A single tryptophan lies among the aromatic residues of the site considered here, on a haloacid dehalogenase-like hydrolase from Penicillium. The site also includes lysine-bearing helices and several loops. All structures and effects on binding were computed rather than measured, and they may be mistaken.

The target sequence, possibly one domain of the protein, was: MSAVRSLATVSSSSSSPRTLLLTLDAFGTLFYPRPPIPEQYAAIAHDFGLSRTVTADTLKPAFKEVYRAQAARYPNYGRADVLRQRYGGPRQWWEEVIQGSFSRALISAQPQQTPDKTPSKEDASAHHNNNNNNTLDLPAGMVDVLLDRFAGDGGYALYDDVAPFFARMRQIKSAAAEAPFDRVLLGIISNSDDRVPAVLKALGVRVGDVRADQDLSSMELPGFEERRGGGAGEPIVPAHEQTLVRDLDLDFVITSYEAGEEKPSRKIFDVAKRQAQRLACSSSSAHTSTPASADGPDNWVCVHVGDDYAKDYLAAKDAGWESYLLPRNSGDQHSDARTIHSLLDLAENLIQAGPR

The starting 85-residue minibinder was: LFFNYSKTSPRFRDAFQRLSNAFSFLLFMNGELDEDDLDELEELVNEIYDEYKDDDDLDDDEREQLEEFYEQNKDYLDDERRRRR

The binder's first helix laid Phe25, Phe28 and Met29 against a hydrophobic patch that included target Phe27, Ile37, Phe63 and Tyr67. Binder Asp34, Asp37 and Glu40 formed salt bridges along target Lys60, Lys64 and Arg68. Each variant was built on, and compared with, the best design so far, called the reference.

The first variant carried Met29Leu, Glu32Gly and Glu40Asp. Binder Met29 had shared a backbone hydrogen bond with target Ile37 and touched Pro38, Lys60, Phe63 and Lys64. Binder Glu40 had paired with target Lys64 and Arg68, while loop residue Glu32 had no steady partner. The binder bearing these swaps was predicted to stick better and became the reference. Its Leu29 kept the backbone bond and added packing against target Ile37, while its Asp40 paired with Lys64 alone. Leucine may have fitted the patch more snugly, although no swap was isolated.

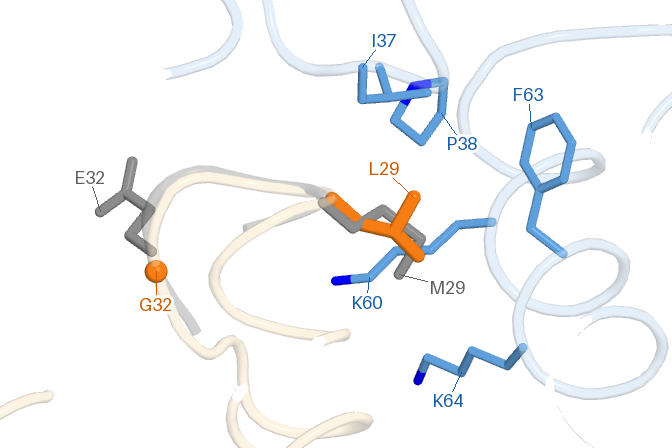
Met29Leu and Glu32Gly, with old side chains gray, new ones orange, and target Ile37, Pro38, Lys60, Phe63 and Lys64 blue. In every panel, a dashed line is a polar contact in that particular model; the discussion ignores those that don't recur across predictions.

Leu1Met, Gln17Leu and Ala22Val came next. The backbone of binder Leu1 had bonded to target His334, Gln17 had rested on target Pro264, and Ala22 had lacked a steady contact. With these swaps, the modelled grip was far worse. No reliable pose emerged to explain the loss, though a β-branched valine might have unsettled the first helix.

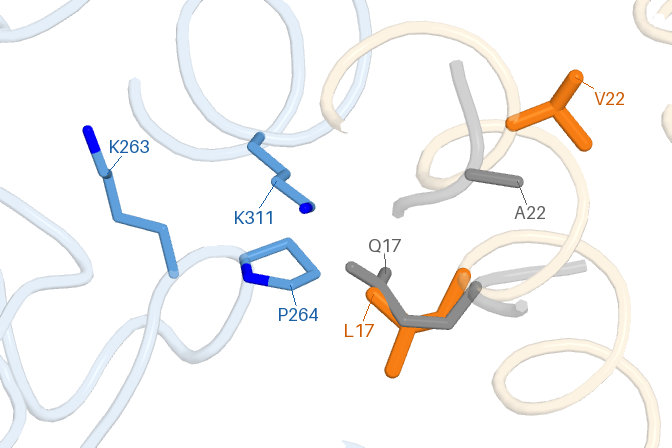
Gln17Leu and Ala22Val, with target Lys263, Pro264 and Lys311.

Arg13Glu and Phe23Ala altered the binder's first helix, where Arg13 had no lasting target contact and Phe23 only grazed target Asp332. Where these swaps were made, predicted affinity fell steeply, and the binder could not be placed with confidence. Since little direct contact was at stake, the charge reversal or the missing ring may have disturbed the binder's own fold.

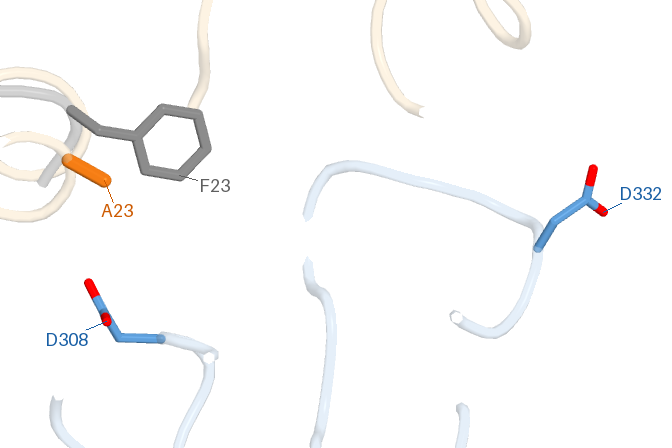
Phe23Ala, with target Asp308 and Asp332.

Another variant combined Ser24Tyr, Phe25Met and Asn30Val. Binder Ser24 had hydrogen-bonded to target Asp308 and Lys311, Phe25 had lain against target Phe63, Lys64 and Tyr67, and Asn30 had touched target Lys60. After these swaps, computed affinity was roughly level with the reference, which was retained. Binder Tyr24 bonded to the backbone of target Phe27, Met25 kept the old ring's partners, and Val30 added target Phe63. Binder Phe28 lost target Ile37, however, so gains and losses may have cancelled.

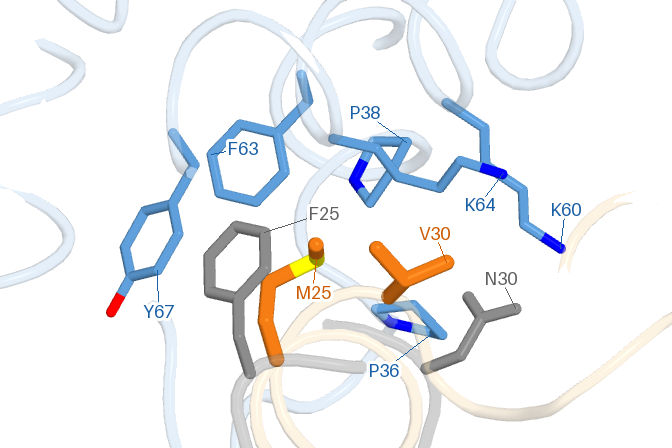
Phe25Met and Asn30Val, with target Lys60, Phe63, Lys64 and Tyr67.

Phe25Tyr and Leu29Ile changed binder residues that both touched target Phe63, with Leu29 also holding target Ile37. The resulting binder was predicted to stick far less well, and its pose was unresolved. The patch may have had little tolerance for an added hydroxyl or for branching close to the backbone.

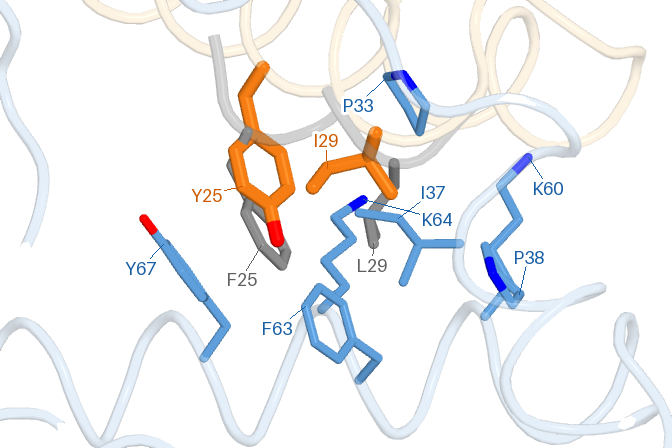
Leu29Ile and Phe25Tyr, with target Ile37, Pro38, Phe63 and Tyr67.

Phe23Tyr and Asn30Glu replaced a binder ring at the margin of the interface and the amide resting on target Lys60. With this pair, the expected grip was much weaker. No dependable pose showed whether the glutamate reached that lysine, and the contacts left the loss unexplained.

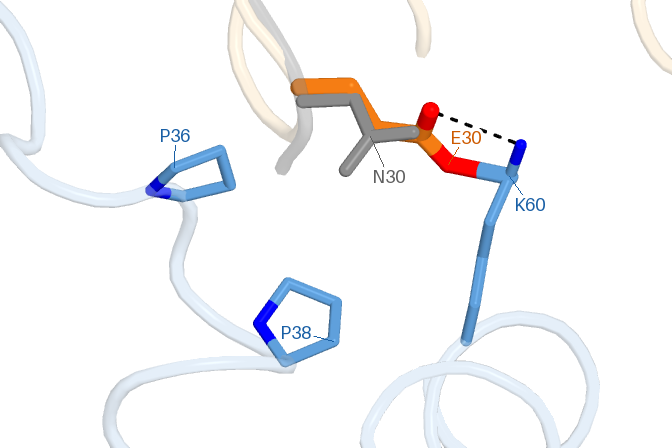
Asn30Glu, with target Pro36, Pro38 and Lys60.

Phe3Tyr, Ala15Ser and Asn73Glu fell in the binder's N-terminal loop, first helix and third helix. Only Phe3 had a steady partner, target Ala310. With these swaps in place, predicted affinity slipped. None of the new residues held the target, binder Tyr5 left target Pro264, and binder Arg83 lost its hydrogen bond to target Gly331. A more polar ring may have displaced the loop, though the helix swaps could also have contributed.

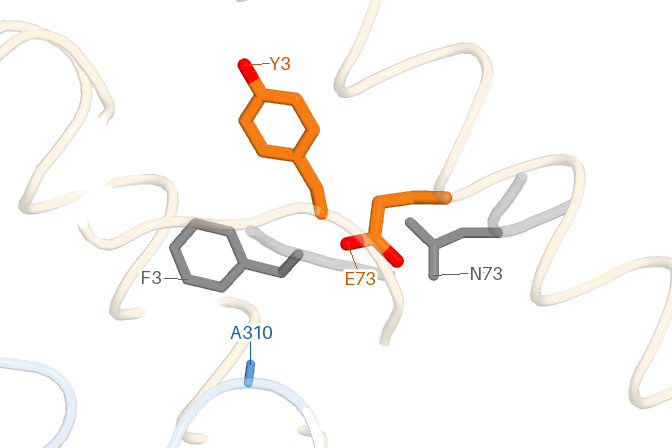
Phe3Tyr and Asn73Glu, with target Ala310.

Phe3Gln, Phe28Tyr and Leu29Val were tried together. Binder Phe3 had touched target Ala310, Phe28 had met target Phe27 and Ile37, and Leu29 had sat among target Ile37, Pro38, Lys60 and Phe63. After these swaps, the binder showed a large loss in computed affinity and no trustworthy pose. Each swap added polarity or removed bulk, which plausibly weakened hydrophobic packing.

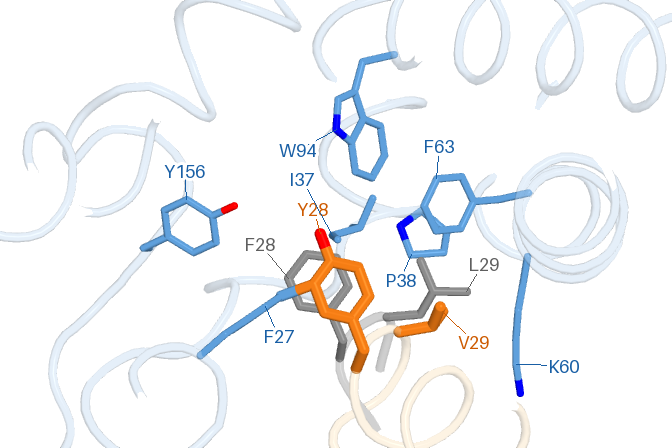
Leu29Val and Phe28Tyr, with target Phe27, Ile37, Phe63, Trp94 and Tyr156.

Leu1Met and Tyr5Leu lay in the binder's N-terminal loop, where the Leu1 backbone had bonded to target His334 and Tyr5 had leaned on target Pro264. The binder bearing them was predicted to stick less well than the reference. Neither new residue found a steady partner, and contacts with target Leu314, Lys311 and Gly331 were also lost. Aromatic rings stack well on proline, so removing the tyrosine may have loosened the loop.

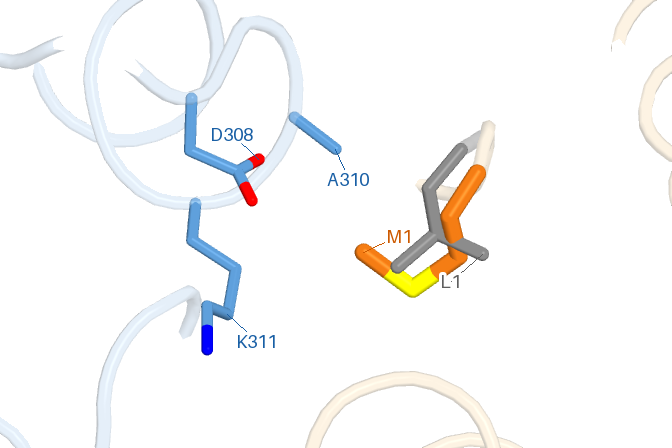
Leu1Met, with the old binder laid onto the new pose beside target Asp308, Ala310 and Lys311.

Gln17Glu and Phe25Trp changed the binder's contact with target Pro264 and the ring lying on target Phe63, Lys64 and Tyr67. With these swaps, the modelled grip was worse. The pose was uncertain, so an oversized indole and an acid too near target Glu262 were only possible explanations.

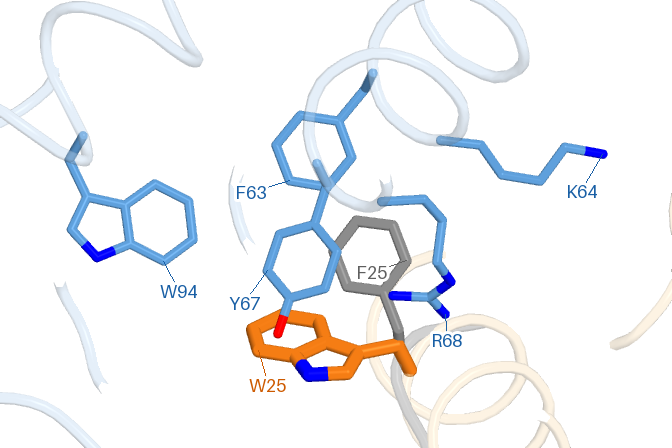
Phe25Trp, with target Phe63, Lys64, Tyr67, Arg68 and Trp94.

Leu26Phe and Leu27Tyr replaced neighbours in the binder's first helix. Leu26 had rested against target Lys64, and Leu27 had only brushed target Asn329. Where these swaps were made, predicted affinity climbed sharply, and the variant became the reference. Binder Phe26 stayed on target Lys64, against which binder Asp40 now also packed, and Tyr27 settled onto target Asn329. The broader rings probably covered more surface beside the hydrophobic patch, but their separate shares were unknown.

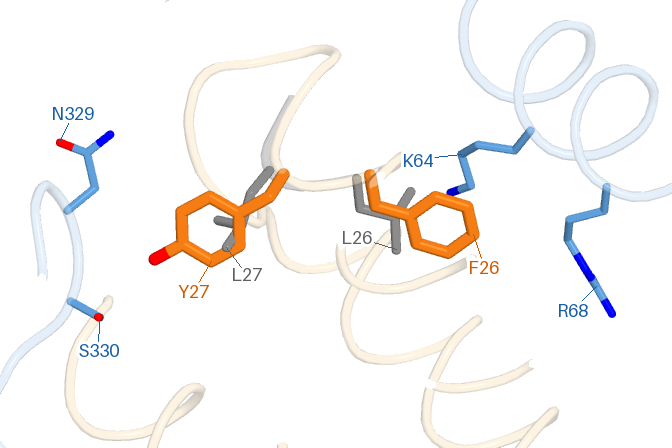
Leu27Tyr and Leu26Phe, with target Lys64, Arg68, Asn329 and Ser330.

Gln17Leu, Asn21Arg and Asp79Arg followed. Binder Gln17 had skimmed the target loop around Pro264, Asn21 had hydrogen-bonded to target Lys311, and third-helix Asp79 had touched target Gln333. After these swaps, the binder showed approximate parity in predicted affinity, and the reference stood. Its Leu17 lay on target Pro264, Arg21 formed a salt bridge with target Glu262, and Arg79 bonded to target Gln333. Trading one polar contact for another may have brought little net change.

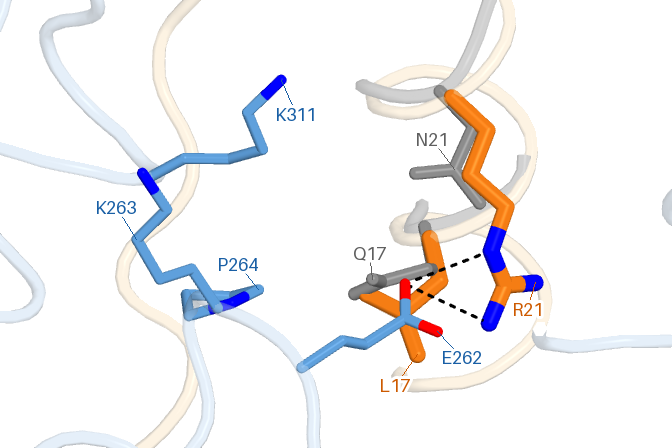
Asn21Arg and Gln17Leu, with target Glu262, Lys263, Pro264 and Lys311.

Asn21Asp, Phe23Gly and Tyr27Leu all fell in the binder's first helix. The old residues had, respectively, bonded to target Lys311, grazed Asp308 and covered Asn329. The binder bearing these swaps was expected to stick less well. Its Asp21 formed a salt bridge with target Lys311 and Leu27 still reached target Asn329, while Gly23 had no steady contact. Glycine's poor helix propensity, or the removal of either ring, may have outweighed the new charge pair.

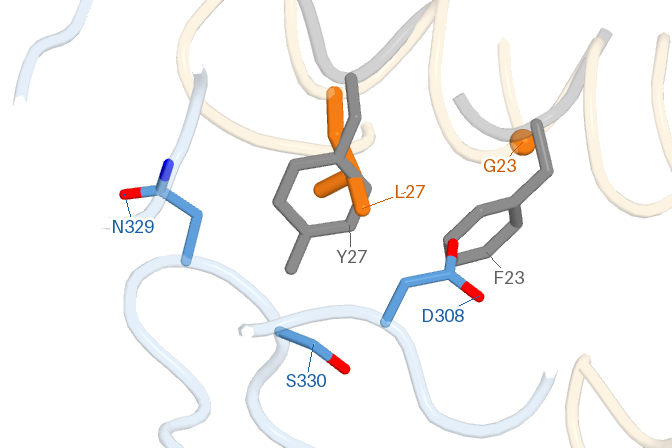
Tyr27Leu and Phe23Gly, with target Asp308, Asn329 and Ser330.

Asn30Asp, Asp37Val and Arg84Tyr changed a residue in each binder helix. Asn30 had touched target Pro36 and Lys60, Asp37 had bridged target Lys60 and Lys64, and Arg84 had scarcely reached target Asn329. With these swaps, the computed grip was far worse. Binder Asp30 took over both lysines, Val37 held nothing, and Tyr84 remained peripheral. Binder Phe25 also lost target Lys64, and Asn21 lost target Lys311. Relocating the acid may have drawn the lysines into a less favorable arrangement.

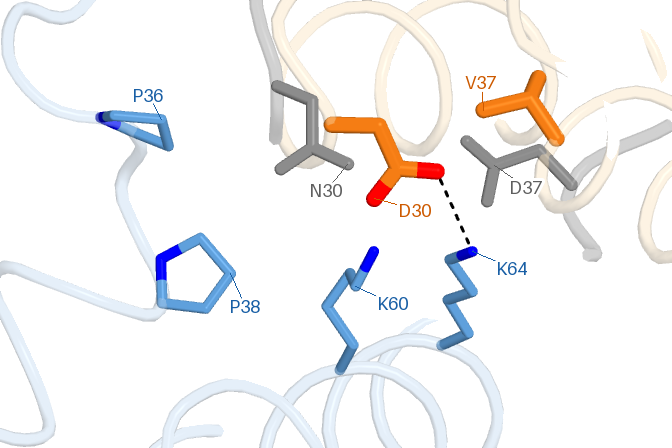
Asn30Asp and Asp37Val, with target Pro36, Pro38, Lys60 and Lys64.

Phe23Met and Gly31Leu replaced the binder ring near target Asp308 and a loop glycine whose backbone had bonded to target Asn329. Where these swaps were made, predicted affinity dropped sharply. The binder shifted, with its Leu31 against target Tyr32 and its Met23 unengaged, and it lost some packing on target Leu314, Lys64 and Gly331. The turn may have needed glycine's small size and flexibility, or the fold may have needed the ring.

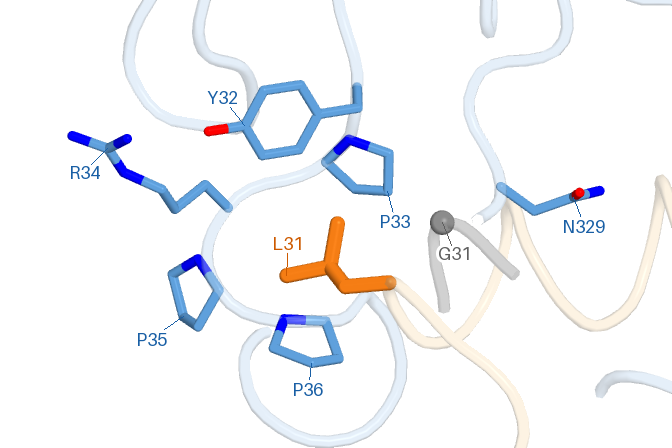
Gly31Leu, with target Tyr32 through Pro36 and Asn329.

Leu1Met, Asn21Arg and Leu44Ile were combined. Binder Leu1 had lightly touched target Tyr309 and His334, Asn21 had bonded to target Lys311, and second-helix Leu44 had just reached target Arg68. After these swaps, the binder showed a gain in predicted affinity and became the reference. Its Met1 stayed marginal, Arg21 paired with target Glu262, and Ile44 packed against target Arg68. Binder Glu47 also paired with that arginine and Phe25 reached target Trp94, although Ser24 lost its bond to target Asp308. Closer seating of the second helix may have helped, but no swap was tested alone.

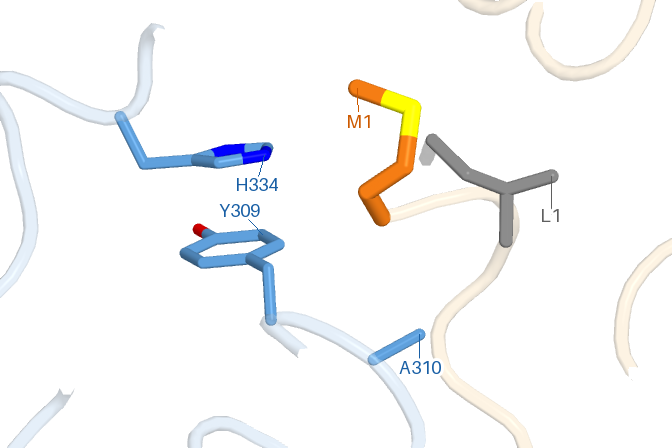
Leu1Met, with target Tyr309, Ala310 and His334.

This variant was the best overall, with a confidently modelled interface and far better predicted binding than the start. It carried Leu1Met, Asn21Arg, Leu26Phe, Leu27Tyr, Met29Leu, Glu32Gly, Glu40Asp and Leu44Ile.

Its sequence was: MFFNYSKTSPRFRDAFQRLSRAFSFFYFLNGGLDEDDLDDLEEIVNEIYDEYKDDDDLDDDEREQLEEFYEQNKDYLDDERRRRR

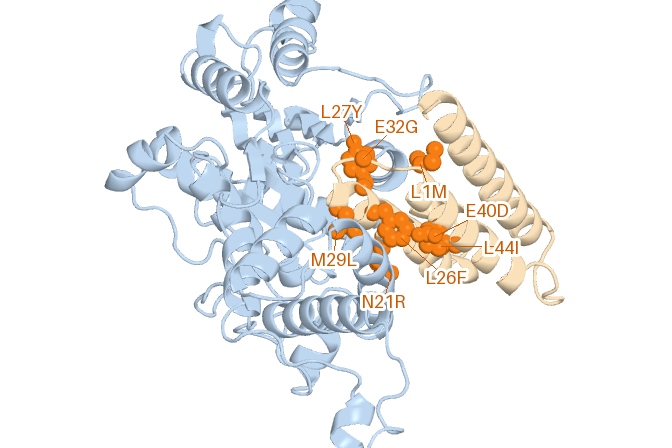
The whole final complex, with the target pale blue, the binder pale orange, and side chains that differ from the start as orange spheres.

The predictions favored a hydrophobic centre on the binder's first helix: Phe25 against target Phe63, Tyr67 and Trp94, Phe28 against target Phe27, Pro33, Ile37 and Tyr156, and Leu29 packed and backbone-bonded to target Ile37. Beside it, they favored aromatic rings at binder positions 26 and 27, facing target Lys64 and Asn329. The preferred design also matched charges, with acids at binder positions 34, 37, 40 and 47 along target Lys60, Lys64 and Arg68. Its Arg21 faced target Glu262, and its Ile44 offered a nonpolar surface to target Arg68.

Because swaps always came in groups, the cautions were tentative. The predictions favored keeping binder Phe3, Tyr5, Gly31 and Asp37, and also Phe23, despite its slight contact with the target. They went against variants with an acid at binder position 30, a β-branched residue at 22 or 29, tryptophan at 25, or a hydroxyl on the ring at 25 or 28.